Mutating a nanobody against a bacterial EVE domain-containing protein

The target, a bacterial EVE domain-containing protein: MNYWLFKSEPDAWSWDQQKAKGAVGEEWDGIRNYQARNNMRKMQLGDQGFFYHSNKGLEIVGIVEVCALSHPDSTTDDERWDCVDIKAVKDMPIPVTLKQVKNTPELAEMALVKSMRLSVQPVTEKEWKLVCKMGGL

The starting nanobody: EVQLVESGGGLVQAGGSLRLSCAASGFTYRYHKDYWYRQAPGKQRVVVASINARDRTKYSNSVKGRFTISRDNAKNTVYLQMNSLKPEDTAVYYCARYEGNRITGKLHWGQGTQVTVSS

Modelled complex:
């Protein structure tokens, strides 16, 4: 099982909007960065991820699950770009802020800290467990 | 300026069928995703069907096999065919459209149409 982090600006696509999709989930479309696209191509069904509110909030607010493998992004004719589908699994009981992550030495190498511009990121199992514990899971 | 208008709701007996229509106007972006959501009394609004810009469809487990989303791009209209209706399907049904993608786009809503399924 692999772990990921998905960044979304809440004014464009919020955690509440993701939860409203239920088990149907939603295509994580609009990705135009090769590294993020390559990360999505590595995902497996059932991989878990953090839902992170960027720009406004700056916090991990929920847990998602990959429910469809990488496939063409329907919002462009350009075949270089893919998306995966994700569905909401549960709220993070206590949102985990970027500030809390930066102040945690064991998370110093986390992609959320090191790769601020990457909107779809890998998370190590150790990082996953610690962030979940910080969020009350 | 952009508008989604639902029609076709009403009262129907369990086991019956309804076809909802959603007329879209004012949208100019060629890539759009269309959805049907529903909101039962006292519950949150949830999606029941989606269709992406390449006509890939998805359904909630509660309606799969009974409901079909489709659209006619020439008429700029989205449909929800609802068969084998159950009292649990009673809700306000909303069509919704995402113009563009999740990063640059915006979700637009219709005003809703009531579907009531009697036993």
């Amino acid at each position: 099982m692999n772990y990921w982090l998905f960044k979304s600006e809440p004014d464009a696509w919020s955690w509440d909007q993701q939860k409203a999709k239920g088990a149907v989930g939603e295509e994580w479309d609009g990705i135009r960065n090769y590294q993020a696209r390559n990360n999505m191509r590595k995902m497996q069904l059932g991989d878990q991820g953090f839902f992170y509110h960027s720009n406004k909030g700056l916090e991990i607010v929920g847990i998602v699950e990959v429910c469809a493998l990488s496939h063409p992004d329907s919002t462009t004719d350009d075949e270089r770009w893919d998306c995966v589908d994700i569905k909401a699994v549960k709220d993070m009981p206590i949102p985990v802020t970027l500030k809390q992550v930066k102040n945690t030495p064991e998370l110093a190498e986390m992609a959320l800290v090191k790769s601020m511009r990457l909107s779809v990121q890998p998370v190590t199992e150790k990082e996953w467990k610690l962030v979940c514990k910080m969020g009350g899971l | 300026e952009v508008q989604l208008v639902e029609s076709g709701g009403g009262l129907v007996q369990a086991g019956g069928s309804l076809r909802l229509s959603c007329a879209a106007s004012g949208f100019t972006y060629r890539y759009h995703k269309d959805y049907w959501y529903r909101q039962a009394p006292g519950k949150q609004r949830v999606v029941v069907a989606s269709i992406n810009a390449r006509d890939r469809t998805k359904y909630s487990n509660s309606v799969k096999g009974r409901f079909t989303i489709s659209r006619d791009n020439a008429k700029n209209t989205v449909y929800l065919q609802m068969n084998s209706l159950k009292p649990e399907d009673t809700a306000v049904y909303y069509c919704a459209r995402y113009e563009g993608n999740r990063i640059t786009g915006k979700l637009h809503w219709g005003q809703g149409t009531q579907v009531t399924v009697s036993s």

The site consisted mostly of target loops and was rich in acidic residues, including E26, E27, D29, D77 and, on a strand, D85. The target also presented the aromatic W13 and W28, and K21 on a helix. All structures and binding outcomes here came from computation, not from measurement.

In the nanobody, CDR1 met the target's E26 to D29 and T75 to D77 stretches, CDR2 lay against target E27, S74 and D85, and CDR3 reached the tryptophans. Framework residues Y37 and V47 rested on target K21. Numbering runs sequentially along each chain and follows no antibody scheme. Each mutant was made from the working design, meaning the best nanobody up to that point.

1. N52R+R54S had a neutral predicted effect and was not kept. In CDR2, N52 had hydrogen-bonded to target E27, whereas the longer arginine reached the target's V24 backbone and formed a salt bridge with its D85. Serine at 54 lost R54's hydrogen bond to the target T76 backbone, and the nanobody's V47 and K58 also lost backbone bonds. Gains and losses may have cancelled.

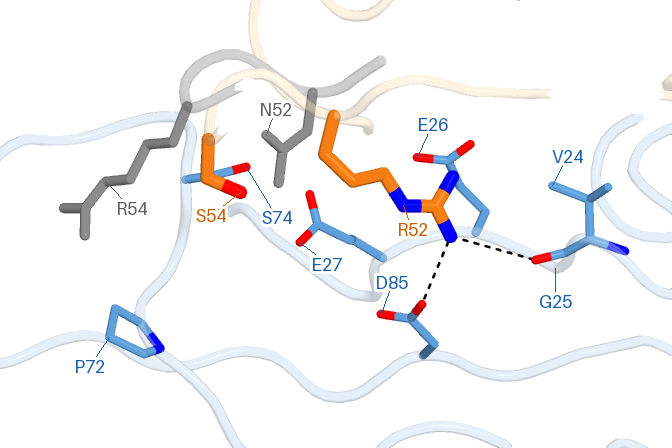
N52R+R54S near target V24, E27, S74 and D85, with old side chains in gray, new ones in orange and target residues in blue. Dashes in these pictures mark polar contacts in a single prediction; the text follows the consensus of the predictions, so the two can differ.

2. K33N+N52Q was predicted to diminish binding. K33 in CDR1 had formed salt bridges with target E26, E27 and D29, which a short, uncharged asparagine could not replace. Q52 still lay against target E27 but made no hydrogen bond to it. Weakening both contacts with this acidic patch may have been the cost, though neither mutation could be singled out. The pair was dropped.

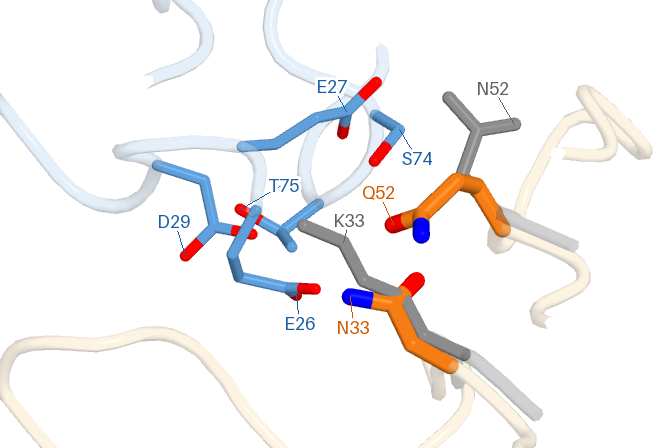
K33N+N52Q beside target E26, E27, D29 and S74.

3. For N52K+R102I, the predicted effect was negative, so the working design stood. K52 gained salt bridges with target E26 and D85, while nearby A53 and R54 came away from target S74. In CDR3, I102 preserved the arginine's packing against target W13 and W28 but lost its hydrogen bond to the D29 backbone. The new charge pairs apparently did not cover the losses.

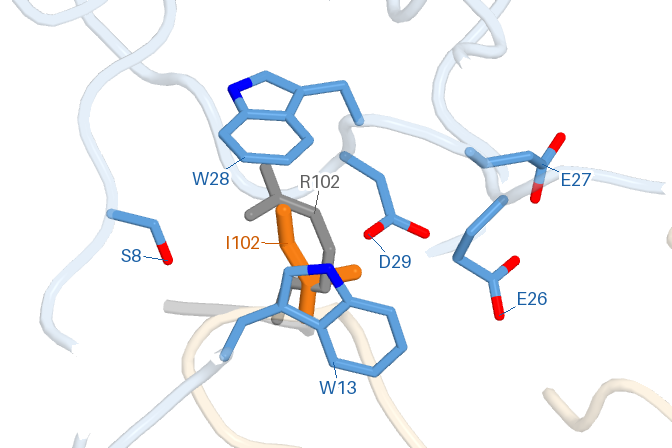
R102I with target W13, W28 and D29.

4. R54Q+R56P left predicted binding about the same and was set aside. R56 in CDR2 had paired with target E27 and D85 and hydrogen-bonded to H71, whereas proline made no lasting contact. Q54 bonded to the target backbone at S74 instead of T76, and nanobody N52 lost its bond to target E27. The contacts did not explain why so much loss was tolerated.

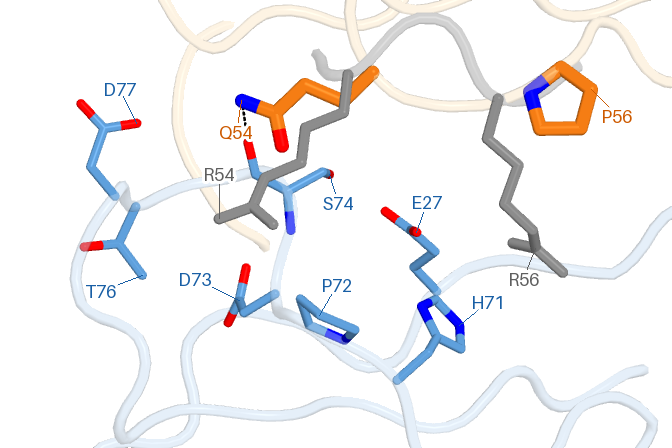
R54Q+R56P near target E27, H71, S74 and T76.

5. The predicted effect of N52R+R54E was negative, and it was discarded. R52 formed salt bridges with target E27 and D85, but E54 gave up the old contacts with target S74 and T76. Since mutant 1 differed only in having serine at 54, the comparison pointed to the glutamate, plausibly because the acidic target loop repelled it.

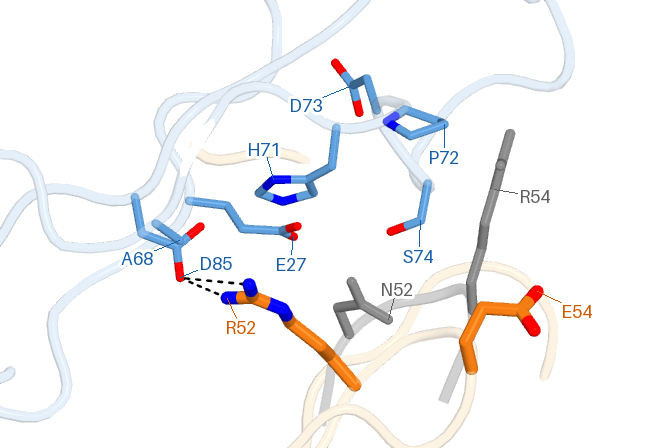
N52R+R54E with target E27, D73, S74 and D85.

6. R30Y made no appreciable difference to predicted binding. The CDR1 arginine had formed a salt bridge with target D77, and tyrosine found no stable partner in its place. That bridge therefore seemed to contribute little, as is common when water competes for the charges. R30 stayed in the working design.

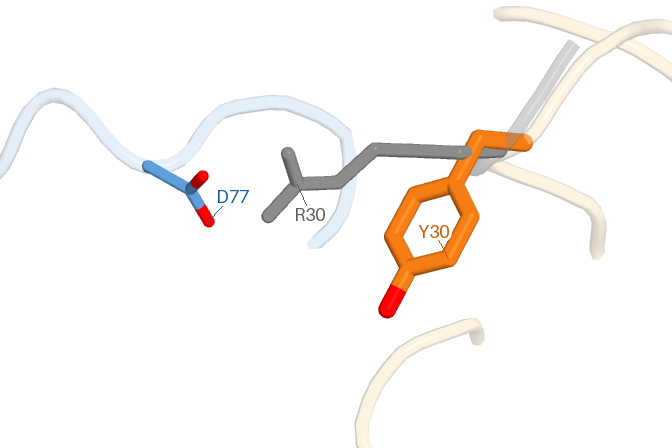
R30Y and target D77.

7. K33T+R102M was predicted to diminish binding greatly and was rejected. Threonine lost all of K33's salt bridges to the target's E26, E27 and D29. Methionine still covered target W13 and W28 but lacked arginine's hydrogen bond to the D29 backbone. Removing both positive charges beside the same acidic patch was a likely cause, with each mutation's share unresolved.

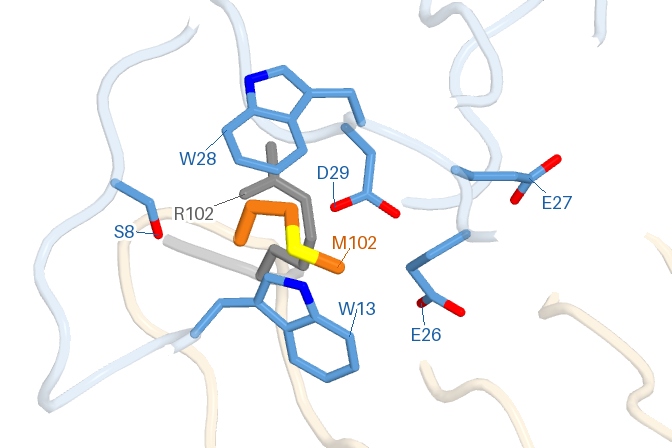
R102M among target W13, E26, W28 and D29.

8. With K33I alone, the predicted effect was neutral. Isoleucine only grazed target E27 and D29, so the lysine's salt bridges were gone here too. However, nanobody R102 exchanged its bond to the target D29 backbone for a salt bridge with E26. That may have compensated, although the same exchange had not rescued mutant 2. The working design retained K33.

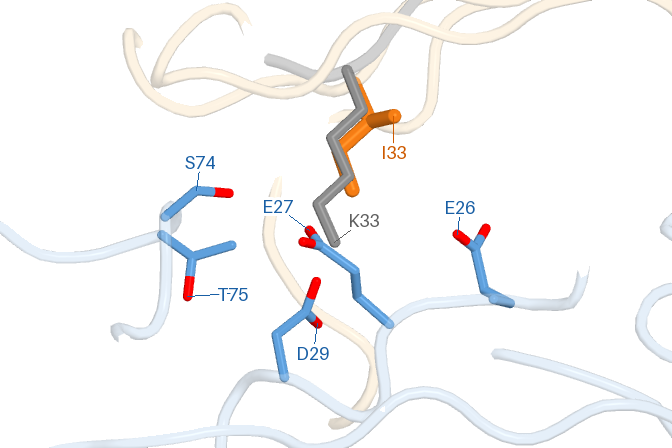
K33I facing target E26, E27 and D29.

9. K33N+R54Y was predicted neither to boost nor to diminish binding and was not adopted. N33 again lost the lysine's salt bridges, while Y54 lay against target D73 and S74 and maintained the bond to the T76 backbone. Because K33N was tolerated here, the decline in mutant 2 probably involved N52Q, alone or in combination.

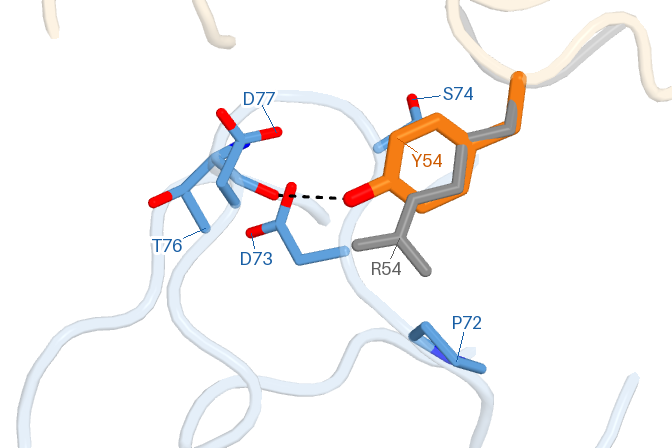
R54Y alongside target D73, S74 and T76.

10. L107E was predicted to boost binding and entered the working design. The leucine, late in CDR3, had merely brushed target Q17. Glutamate formed a salt bridge with K21 on the target helix. The gain most likely came from giving an almost idle position a charge complementary to a basic spot in this largely acidic site.

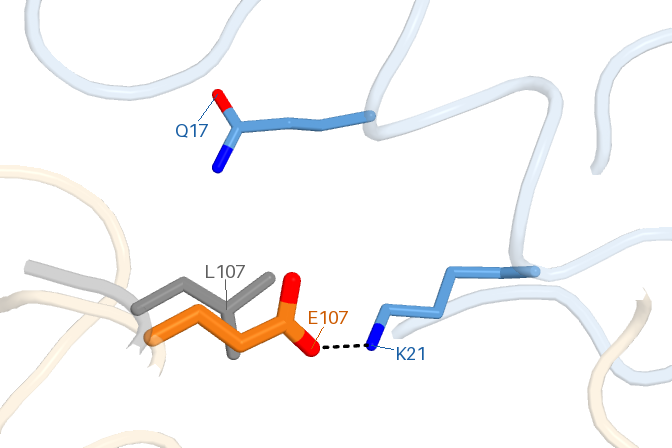
L107E with target Q17 and K21.

11. R54N, made with E107 now in place, had a neutral predicted effect and was not carried forward. Asparagine stayed against target S74 but lost the hydrogen bond to the T76 backbone. As the serine and glutamine variants had suggested, that bond appeared dispensable.

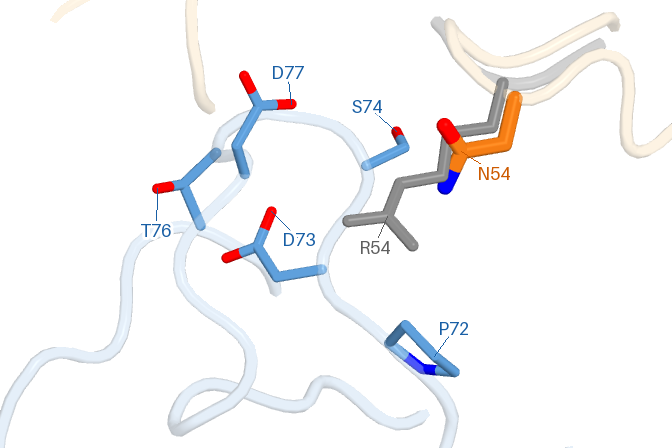
R54N near target S74 and T76.

12. R54K+N101S left predicted binding essentially unchanged. Lysine preserved the contacts with target S74 and T76 and added a salt bridge to D77. In CDR3, S101 still touched target T75 but no longer G30, and nanobody Y31 lost its bond to the target D77 backbone. These shifts may have offset each other, and neither mutation was kept.

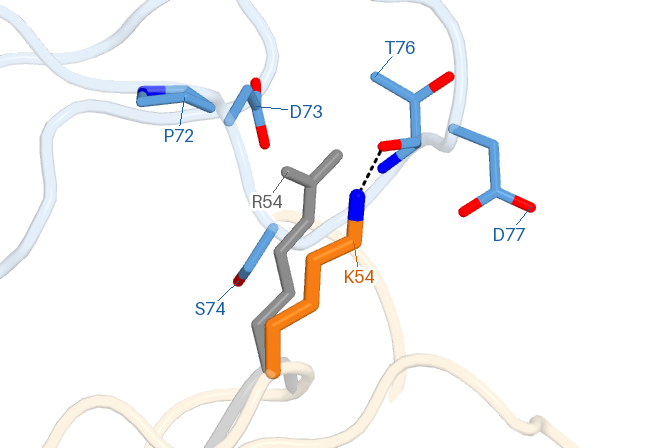
R54K beside target S74, T76 and D77.

13. For K33Y+R102Y, the predicted effect was strongly negative, and the pair was dropped. Y33 replaced the salt bridges with hydrogen bonds to target E27, D29 and S74. Y102 lost the contacts with target W13, W28 and D29 and rested on G30 instead. As in mutant 7, both positive charges were gone, and neutral hydrogen bonds seemed a poor substitute. Leaving the tryptophans may have added to the cost.

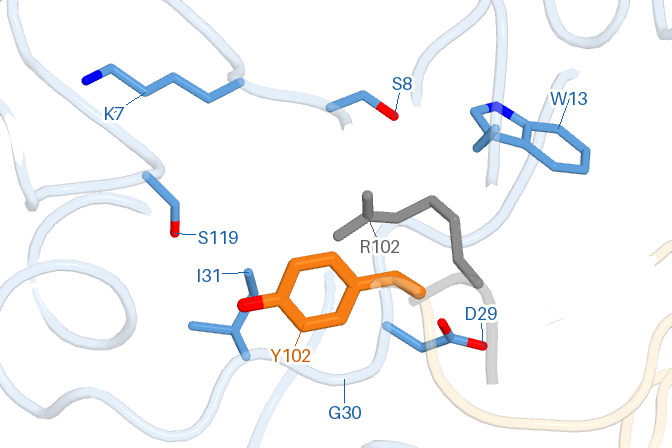
R102Y with target W13, D29 and G30.

14. Y98R had a positive predicted effect and joined L107E in the working design. The CDR3 tyrosine had leaned on target W13 and hydrogen-bonded to the A12 backbone. Arginine instead formed salt bridges with target E26 and D29, taking over the latter from nanobody K33, while nanobody R54 gained a bridge to target E79. Another positive charge at the acidic patch probably outweighed both the lost contacts and a new close approach between nanobody E107 and the like-charged target E26.

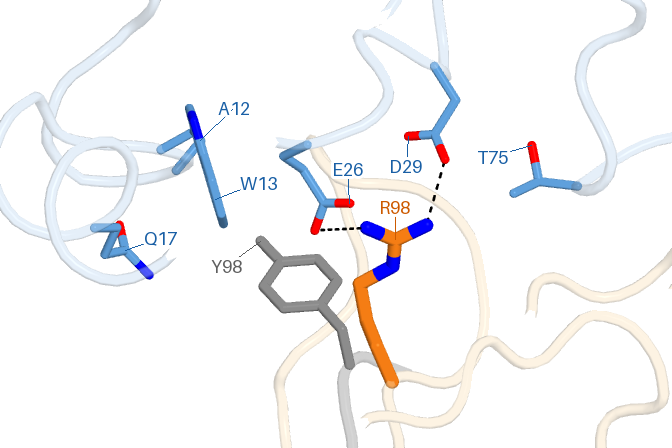
Y98R among target A12, W13, E26 and D29.

15. Y31F+I103K produced no clear change in predicted binding and was passed over. In CDR1, phenylalanine retained the ring's packing along target T75, T76 and D77 but lost the hydrogen bonds to D77. In CDR3, K103 hydrogen-bonded to the backbone of target G30, where isoleucine had simply packed. Either both changes were minor or they balanced out.

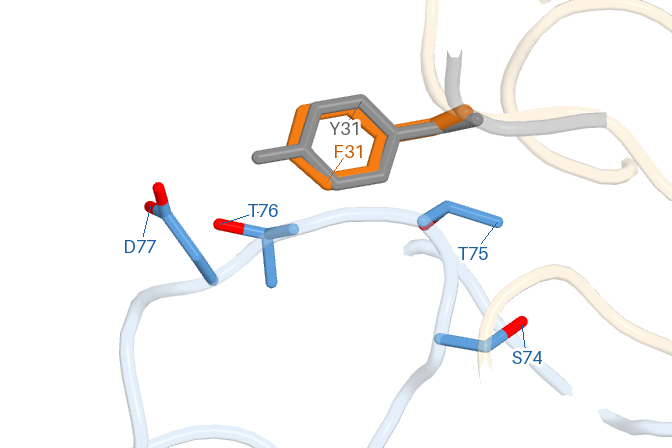
Y31F against target T75, T76 and D77.

16. Y31F by itself had a neutral predicted effect, so tyrosine stayed. The hydrogen bonds to target D77 again disappeared while the packing survived. This isolated the hydroxyl group as contributing little, and implied that I103K had not been masking a substantial loss in the previous mutant.

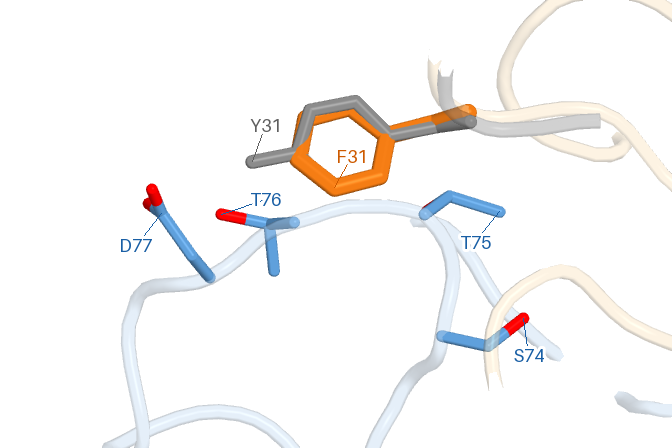
Y31F with target S74, T75, T76 and D77.

17. K58T+N101T was predicted to boost binding, and both mutations were kept. K58 in CDR2 had bonded to the target V24 backbone and paired with D85, whereas threonine hardly reached either. T101 held on to target G30 and T75 but lost asparagine's contact with D29. These losses did not explain the improvement. A beta-branched threonine might have favored a suitable local backbone shape, but neither mutation was tested alone.

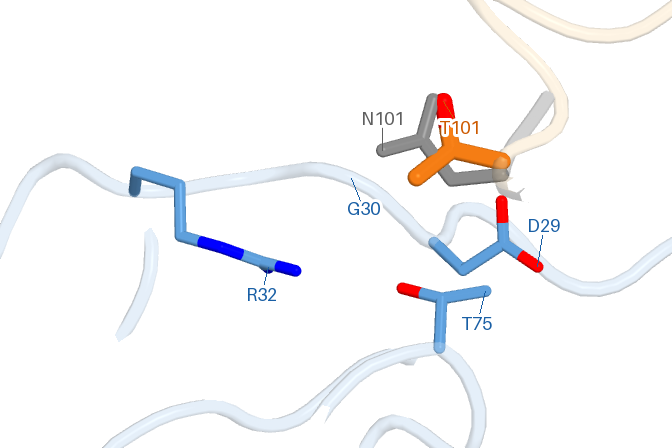
N101T near target D29, G30 and T75.

The best design overall carried K58T+Y98R+N101T+L107E, which together were predicted to boost binding greatly over the starting nanobody. Its interface was modelled with confidence.

The final sequence: EVQLVESGGGLVQAGGSLRLSCAASGFTYRYHKDYWYRQAPGKQRVVVASINARDRTTYSNSVKGRFTISRDNAKNTVYLQMNSLKPEDTAVYYCARREGTRITGKEHWGQGTQVTVSS

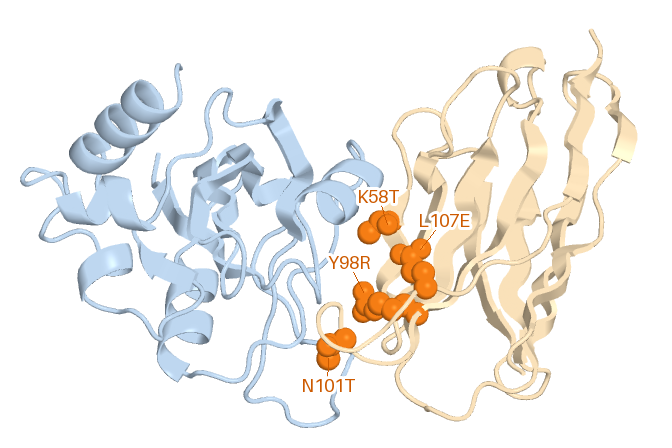
The whole final complex, with the target in pale blue, the nanobody in pale orange and the side chains changed by K58T+Y98R+N101T+L107E as orange spheres.

As for what this target wanted, the predictions favored positive side chains facing its E26, E27 and D29, supplied by nanobody R98 and K33. Alongside them they favored arginine at 102, which lay against target W13 and W28 and bonded to the D29 backbone. Every mutant replacing it did worse, although it was never changed alone. Negative charge was favored at nanobody position 107, opposite target K21, and the threonines at 58 and 101 were supported only as a pair.

Elsewhere on the nanobody, tyrosine and phenylalanine served about equally at 31, against target T75 to D77. Position 54 accepted several neutral or positive side chains, and the changes tried at 30, 56 and 103 were tolerated. Nanobody Y35, Y37 and V47 surrounded target K21 in the final model but were never mutated, so their importance remained untested.

The predictions most strongly disfavored removing the positive charges at nanobody positions 33 and 102 together, even though K33 alone could be replaced. They also argued against glutamate at 54, beside an acidic target loop, and gave no reason to replace N52 with a longer side chain, even one that added salt bridges.